An arginine, long and positively charged, sits on a loop of the site considered here, near a strand and a helix that offer hydrophobic side chains. The target is a SnoaL-like domain-containing protein from Cupriavidus, and the binder is a nanobody. All structures and binding effects below are computed, and confirming them would take experiments.

Target sequence: MTDMKSLAERLDRLEAAHAIRALKLRYLRACDDKDPEAMRACFVAEGAHIHYDRIGTFAGRDALVQCFAELACRPTLREMHFAGQGDIRVREDGTAEGSWDLAYLALDDASGSRTFLTGRYLDVYVRVEGAWVIRSTVFTTGLLSAGAG

Starting nanobody: QVQLQESGGGLVQAGGSLRLSCAASGRTFSLSQVGWFRQAPGKEREFVATVYDLFNRTVYADFVKGRFTLSRDNAKNMVYLQMNSLKPEDTAVYYCGAPDYVSLEYRPDTYDYWGQGTQVTVSS

Folding the sequences together gives this model.
């Protein structure tokens, strides 16, 4: 027999997983749509740990957003991020972690280059004032094919 | 943990060319951000060029645009600086450097790892 406390905990976990999937989708769409402020809003205000294999490590969200705005927000660089459903677990301390498989395509019309990339995000999420945000994100590259067109 | 080693310096006459190499080792460093700096006697180390990995973006100091070309070989963890139309004013020790964190600042104090340097001497 399931008691009310157990049901509430199960619902909280389901709602957390749903909200975190929505958050990750917003992040990936911010990348594709070239929206630096939508990207910034996905992270903790201070202390985000961000490491993207083959791109580098960023000291907090502002460094990432500035780099994205200056280096990736170009009309000729067209990107598409395709993430899987995500494997999400709420921890005992109220934080959450997520594992995401990614397929990524980019076309750079200025240079003619094309990139196909796969890999995996390992993310940590926290709730700040009732909303989930990314505290840590680490991307490890799987397959990489890149070249000029 | 990150090690950088420059090579390819030497003596060359004005108008000549040299190709500098920066060999990088260390898992977290490869394919990230690598920059070239130079230091003439009695002067501060100054920015020459940098490459940002994956975006294939390079930034050059104004005084070397059109004469220097930065490239990389990810398979060998090598970054190259092709220097053409060299002038006596280009005489300096050239260093490659890398930061712990990606940076859009072109100052030596934002870089954490440095090679030993390679001397470039351009005679009149």
């Amino acid at each position: 027999m399931t008691d009310m406390k157990s049901l509430a905990e199960r619902l909280d976990r389901l709602e957390a997983a749903h909200a975190i999937r929505a958050l990750k989708l917003r992040y990936l769409r911010a990348c594709d749509d070239k929206d630096p402020e939508a990207m910034r809003a996905c992270f903790v205000a201070e202390g985000a740990h961000i490491h993207y294999d083959r791109i580098g490590t960023f000291a907090g969200r502002d460094a990432l957003v500035q780099c994205f705005a200056e280096l990736a927000c170009r009309p000729t660089l067209r990107e598409m991020h395709f993430a899987g459903q995500g494997d999400i677990r709420v921890r005992e301390d109220g934080t959450a972690e997520g594992s995401w498989d990614l397929a990524y395509l980019a076309l750079d019309d200025a240079s003619g280059s094309r990139t196909f990339l796969t890999g995996r995000y390992l993310d940590v999420y926290v709730r700040v004032e009732g909303a989930w945000v990314i505290r840590s994100t680490v991307f490890t590259t799987g397959l990489l094919s890149a070249g000029a067109g | 943990q990150v090690q950088l080693q420059e090579s390819g310096g030497g003596l060359v006459q004005a108008g000549g060319s040299l190709r500098l190499s920066c060999a990088a080792s260390g898992r977290t460093f490869s394919l990230s951000q690598v920059g070239w700096f130079r230091q003439a006697p009695g002067k501060e180390r100054e920015f020459v060029a940098t490459v940002y990995d994956l975006f294939n973006r390079t930034v050059y100091a104004d005084f070397v645009k059109g004469r220097f070309t930065l490239s990389r070989d990810n398979a060998k963890n090598m970054v190259y600086l092709q220097m053409n139309s060299l002038k006596p004013e280009d005489t300096a020790v050239y260093y490659c450097g890398a930061p712990d964190y990606v940076s859009l600042e072109y100052r030596p104090d934002t870089y954490d790892y440095w090679g030993q340097g390679t001397q470039v001497t351009v005679s009149s």

Residues are numbered sequentially along each chain, without an antibody numbering scheme. Every mutation is in the binder, and each design is built on and compared with the best design so far.

Does a design with Tyr52Asp, Leu54Met and Val102Tyr gain or lose affinity? In CDR2, Tyr52 rests on target Leu71 and Leu54 on target Ile55. In CDR3, Val102 touches target Gly56 and Phe58 and pairs its backbone with Thr57. The design is predicted to lose heavily. No reliable pose emerges, so the cause is uncertain, though a charge beside a leucine is plausibly costly.

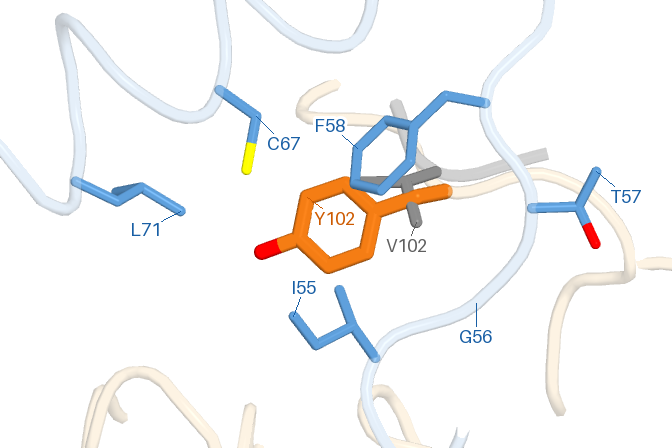
Val102Tyr near target Gly56, Thr57 and Phe58, with the old side chain gray, the new one orange and target residues blue. Here and below, any dashes link polar atoms that lie close in one sampled model; the discussion ignores those that don't recur across predictions.

Is binding increased, decreased or unchanged by Leu31Ile, Asn56His and Tyr101Asn? Leu31 in CDR1 and Asn56 in CDR2 have no lasting contacts, while Tyr101 in CDR3 lies on target Thr57, Phe58 and Ala59. Predicted binding is increased, and this becomes the best design so far. The pose shifts. His56 nestles against target Asp108, Ser113 and Arg114 and hydrogen-bonds to Thr115 and, through its backbone, Arg74. Asn101 touches target Gly56 and bonds to the Thr57 backbone, while the Ile31 backbone bonds to target Arg54. These polar links may explain the gain, but the mutations share the credit.

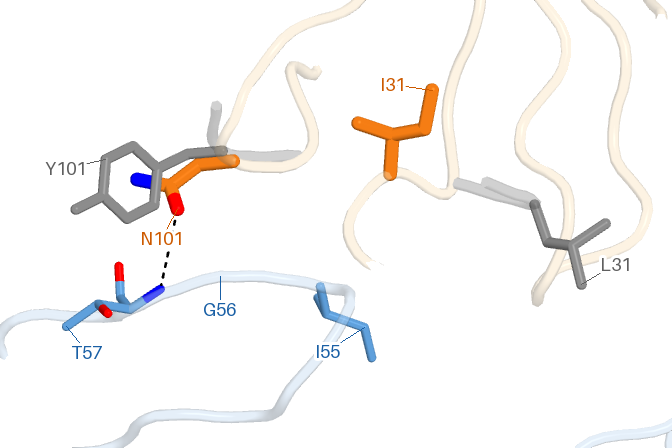
Tyr101Asn and Leu31Ile, with target Ile55, Gly56 and Thr57.

Is the reversal His56Asn likely to gain or lose affinity? His56 lies against target Asp108 and the stretch from Ser113 to Thr115. A loss is predicted, so histidine stays. Asn56 hydrogen-bonds to target Asp108 and Ser111 but gives up that stretch, suggesting that the ring covers this strand surface better than a small amide does.

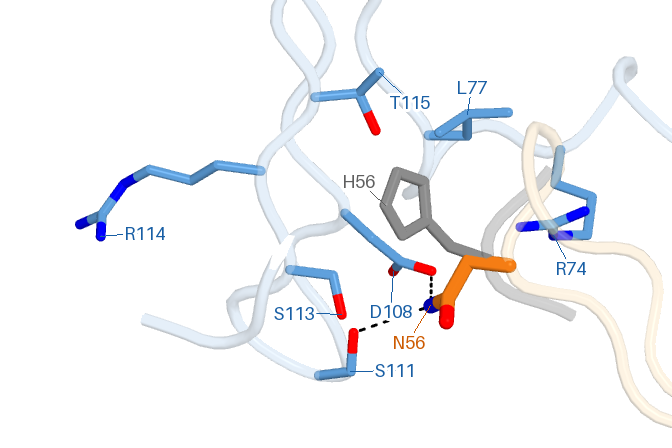
His56Asn among target Asp108, Ser111, Ser113 and Thr115.

Do Phe29Tyr, Tyr52Arg and His56Phe affect binding? The backbone of Phe29 in CDR1 bonds to target Arg54, Tyr52 touches target Leu71, and His56 bonds to target Thr115. They seem to: predicted binding weakens greatly, with no dependable pose. Phenylalanine cannot make histidine's side-chain hydrogen bond, and arginine may suit the leucine poorly, but neither effect is isolated.

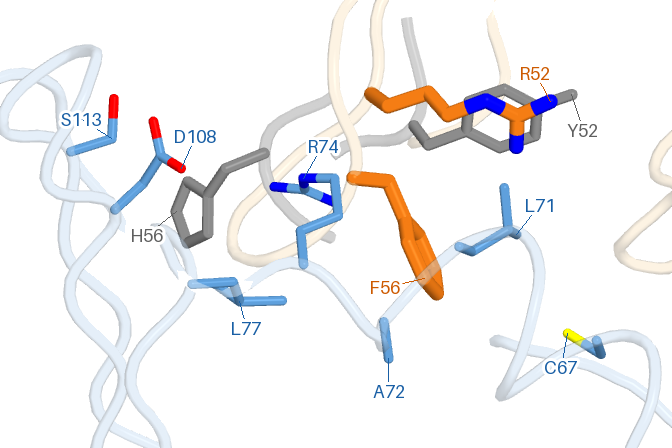
His56Phe and Tyr52Arg, with target Leu71, Leu77 and Asp108.

Would the binder hold on more firmly with Val102Leu? In the current pose, Val102 leans on target Ile55, and their backbones share a hydrogen bond. No, it is predicted to hold about as firmly as before, and valine stays. Leucine keeps both interactions, although the bond from binder Ile31 to target Arg54 disappears. The extra carbon seems tolerated but unrewarded.

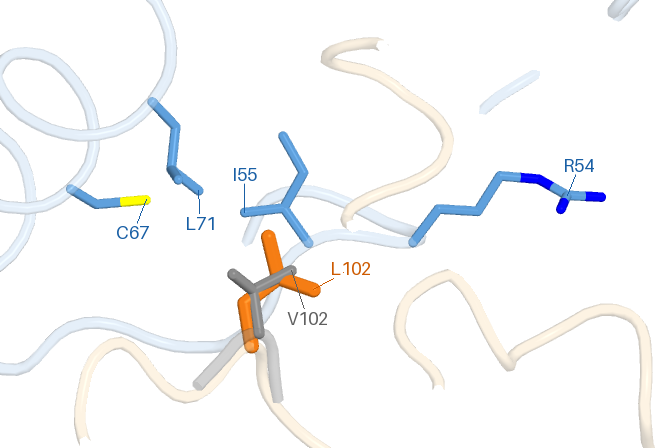
Val102Leu beside target Ile55 and Leu71.

Do Ser30Arg and Phe55Ile push affinity up or down? Ser30 in CDR1 grazes target Arg54. Phe55 in CDR2 sits against target Ile55, Leu71 and Ala72, with its backbone bonded to Arg74. Predicted affinity goes far down, and the binder cannot be placed reliably. Repulsion between arginines and loss of the aromatic ring are both possible causes.

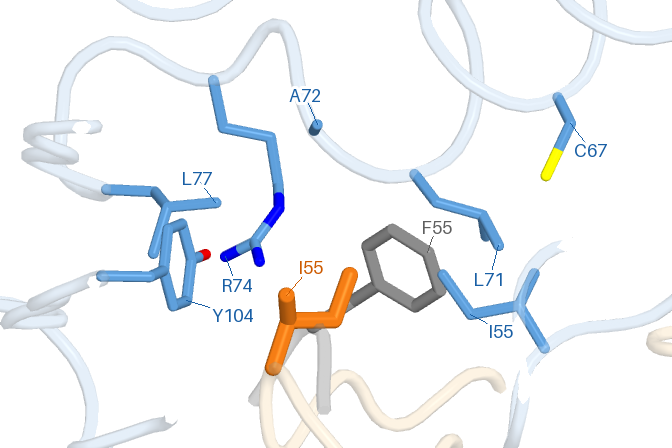
Phe55Ile among target Ile55, Leu71 and Ala72.

Does the binder gain or lose affinity with Ser32Gly? This CDR1 serine hydrogen-bonds to the backbone of target Arg54. It gains predicted affinity, and Gly32 is carried forward. Glycine itself only brushes that arginine, but binder Phe29 now pairs with it backbone to backbone, replacing the earlier bonds from Phe29 and Ile31. Binder Leu54 also reaches target Ile55, and His56 reaches target Leu77. Removing the side chain may let the loops settle more snugly.

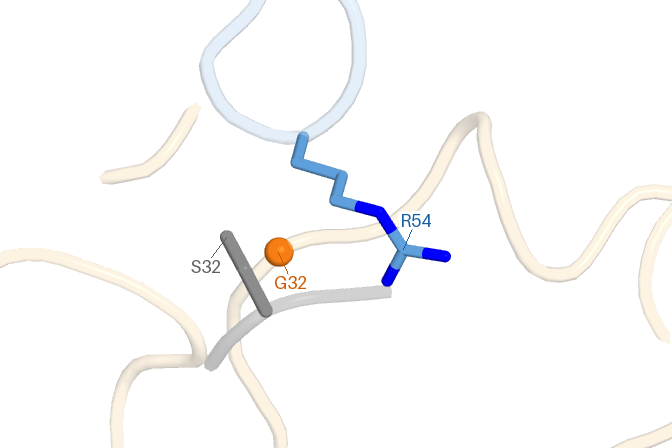
Ser32Gly beside target Arg54.

Do Gly32Asn, Leu54Val and Phe55Lys leave binding increased, decreased or unchanged? Gly32 skims target Arg54, Leu54 touches target Ile55, and Phe55 meets target Ile55, Leu71, Ala72 and Leu77. Computed binding is greatly decreased, with no trustworthy pose. Lysine's charge on that hydrophobic patch is a natural suspect, though the other mutations may contribute.

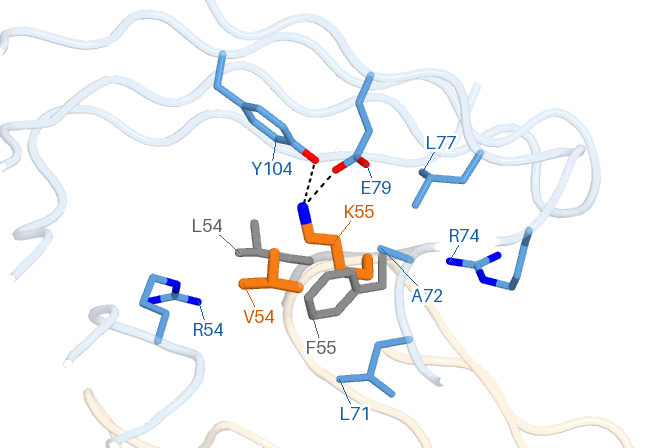
Phe55Lys and Leu54Val, with target Arg54, Leu71 and Leu77.

Is a design with Gly32Gln, Arg57Phe and Asn101Asp likely to gain or lose affinity? Gly32 lies by target Arg54. Arg57 in CDR2 bonds to the backbone of target Glu70, close to the like-charged Arg74, and Asn101 bonds to the backbone of target Thr57. A large loss is expected, and no clear pose is found. Any relief from charge repulsion may be outweighed by lost hydrogen bonds or crowding at binder position 32.

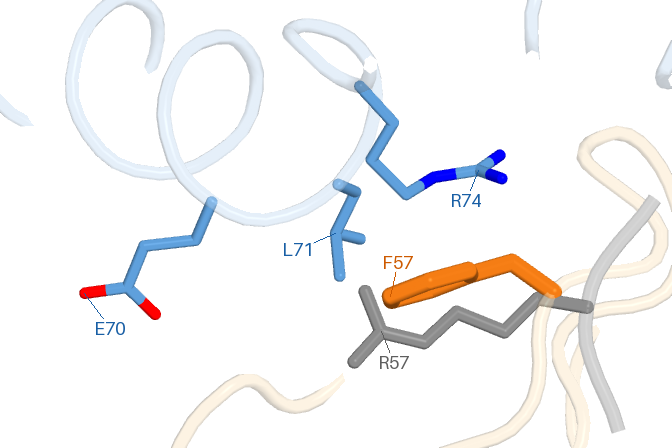
Arg57Phe near target Glu70, Leu71 and Arg74.

Do Thr28Val and Asp53Gly make a difference to binding? Thr28 in CDR1 scarcely meets target Arg54, whereas binder Asp53 in CDR2 forms a salt bridge with it. They seem to: modelled binding weakens. The Val28 backbone bonds to that arginine, but Gly53 has no lasting contact and binder Phe29 loses its backbone pairing. New packing elsewhere probably fails to repay these losses, including the salt bridge.

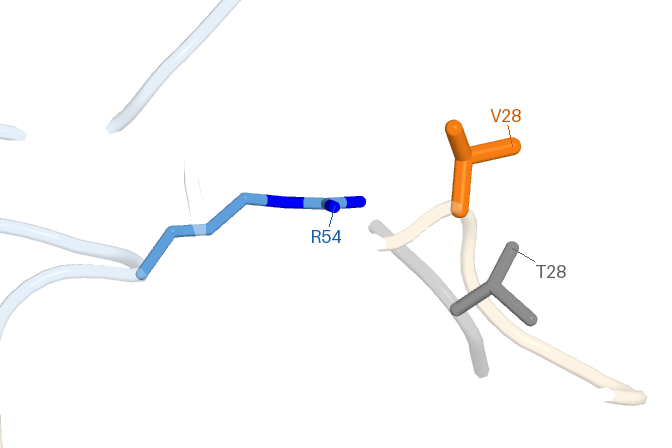
Thr28Val beside target Arg54.

Would Phe55His, Arg57Asn and Val102Arg give a firmer hold? Phe55 occupies the hydrophobic patch, Arg57 bonds to the backbone of target Glu70, and Val102 touches target Ile55 and Leu71. No, the predicted hold is far weaker. There is no reliable pose to inspect, but polar and charged replacements plausibly match this greasy surface badly.

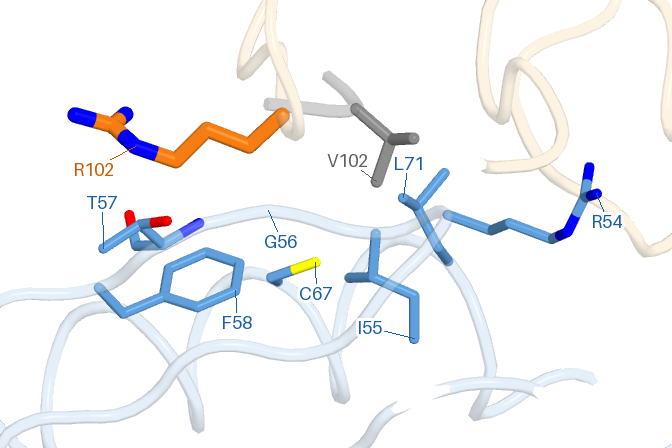
Val102Arg with target Ile55, Phe58 and Leu71.

Which way do Gly32Thr, Val102Asn and Ser103Asp move affinity? Gly32 brushes target Arg54, Val102 rests on target Ile55 and Leu71, and its CDR3 neighbour Ser103 just reaches that leucine. Sharply down, by prediction, and the pose becomes uncertain. Added bulk in CDR1 or added polarity in CDR3 could be responsible.

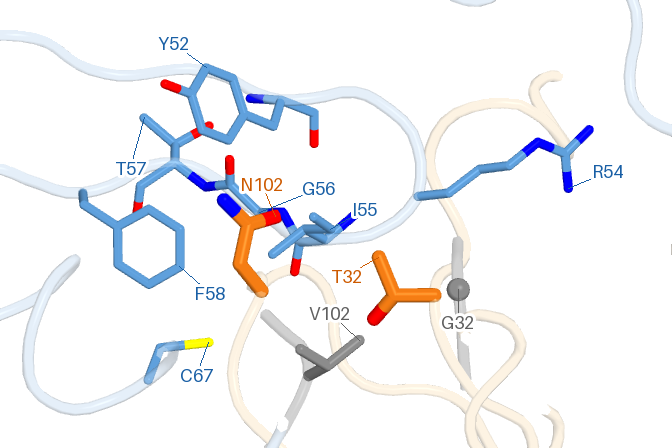
Val102Asn and Gly32Thr, with target Arg54, Ile55 and Gly56.

Does Phe55Ile on its own gain or lose affinity for the binder? The phenylalanine contacts target Ile55, Leu71, Ala72 and Leu77. It loses a great deal of predicted affinity. Isoleucine keeps the leucines but misses target Ile55 and Ala72, and the backbone bond to target Arg74 goes too. Binder Phe29 and His56 also lose contacts. Hydrophobicity alone appears insufficient here, as the patch seems to need the reach of a broad ring.

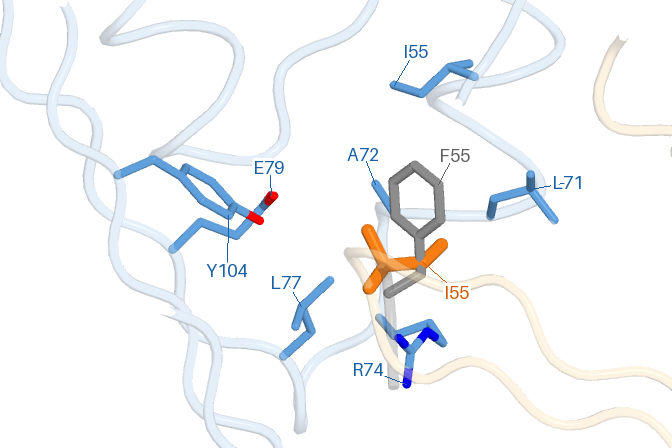
Phe55Ile with target Ile55, Leu71, Ala72 and Leu77.

Is binding increased, decreased or unchanged with Phe29His and Tyr52Ala? Phe29 pairs with the backbone of target Arg54, and binder Tyr52 leans on target Leu71. It is predicted to be greatly decreased. His29 only grazes target Asp53, and Ala52 makes no steady contact. Uncovering the leucine may loosen the interface, though this design cannot separate the two mutations.

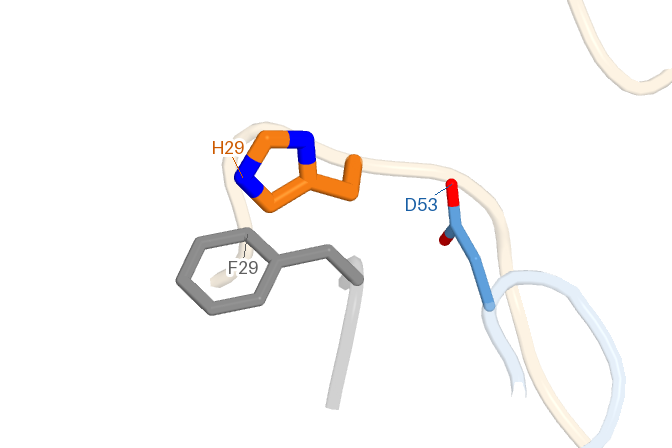
Phe29His near target Asp53.

Is Asn101His likely to raise or lower affinity? Asn101 touches target Gly56 and hydrogen-bonds to the Thr57 backbone. It is expected to lower affinity a long way. Histidine spreads over target Gly56, Thr57 and Phe58 but lacks that bond, although binder Asp100 gains a backbone pairing with target Thr57. The starting tyrosine also packed here without bonding, so a compact hydrogen-bonding side chain seems to suit this position better than a ring.

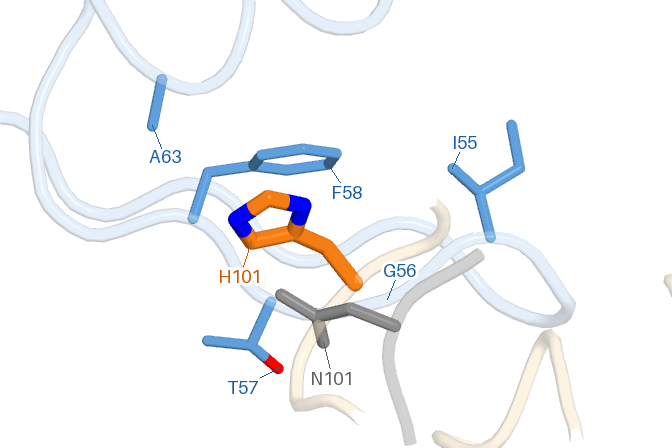
Asn101His against target Gly56, Thr57 and Phe58.

Do Phe29His and Asp100Gly push affinity up or down? Phe29 has its backbone pairing with target Arg54, while Asp100 in CDR3 lightly touches target Ile55 and Gly56. Up, according to the prediction, and both mutations are kept. His29 retains the pairing and adds side-chain hydrogen bonds to target Arg54 and Thr141, while Gly100 remains a marginal contact. The new bonds may explain the gain, though glycine's flexibility or the removal of a charge could also help. This result makes Tyr52Ala the likelier culprit in the earlier design containing Phe29His.

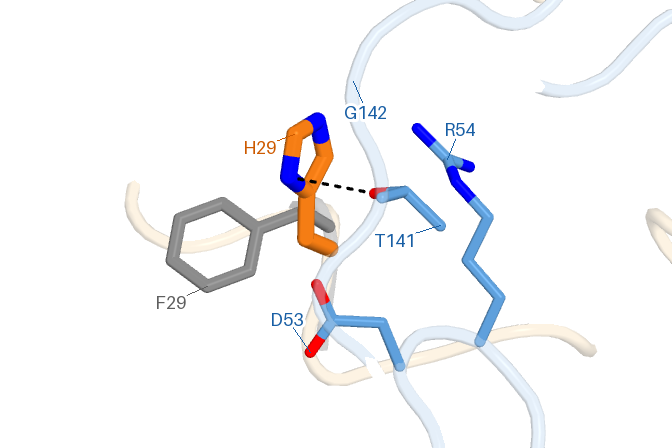
Phe29His with target Arg54 and Thr141.

This last design is the best overall and is predicted to bind far better than the starting nanobody. It carries Phe29His, Leu31Ile, Ser32Gly, Asn56His, Asp100Gly and Tyr101Asn.

Final sequence: QVQLQESGGGLVQAGGSLRLSCAASGRTHSIGQVGWFRQAPGKEREFVATVYDLFHRTVYADFVKGRFTLSRDNAKNMVYLQMNSLKPEDTAVYYCGAPGNVSLEYRPDTYDYWGQGTQVTVSS

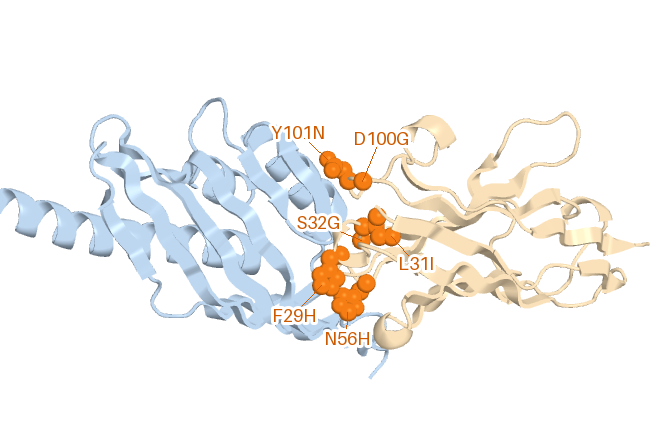
The final complex, with the target pale blue, the binder pale orange and the side chains that differ from the start as orange spheres.

The predictions favor a binder that covers the hydrophobic surface around target Ile55, Leu71 and Ala72. Phenylalanine at binder position 55 has the clearest support, with Tyr52, Leu54 and Leu104 packing around it. Binder position 102 accepts valine or leucine, its backbone paired with target Ile55.

Around that centre, they favor well-placed polar groups: binder His56 against the target strand bearing Thr115, Asn101 bonded to the backbone of target Thr57, and Arg57 bonded to the backbone of target Glu70. Target Arg54 is met by the negative charge of binder Asp53 and by hydrogen bonds from His29, with glycine preferred at nearby binder position 32.

The predictions argue against trading the ring at binder position 55 for isoleucine, shrinking His56 to asparagine, or placing a ring at 101. Less certainly, because these mutations come in groups, they also disfavor stripping the side chains from binder Tyr52 or Asp53, adding bulk at 32, and putting charges at 52, 55 or 102, where the target offers a hydrophobic surface.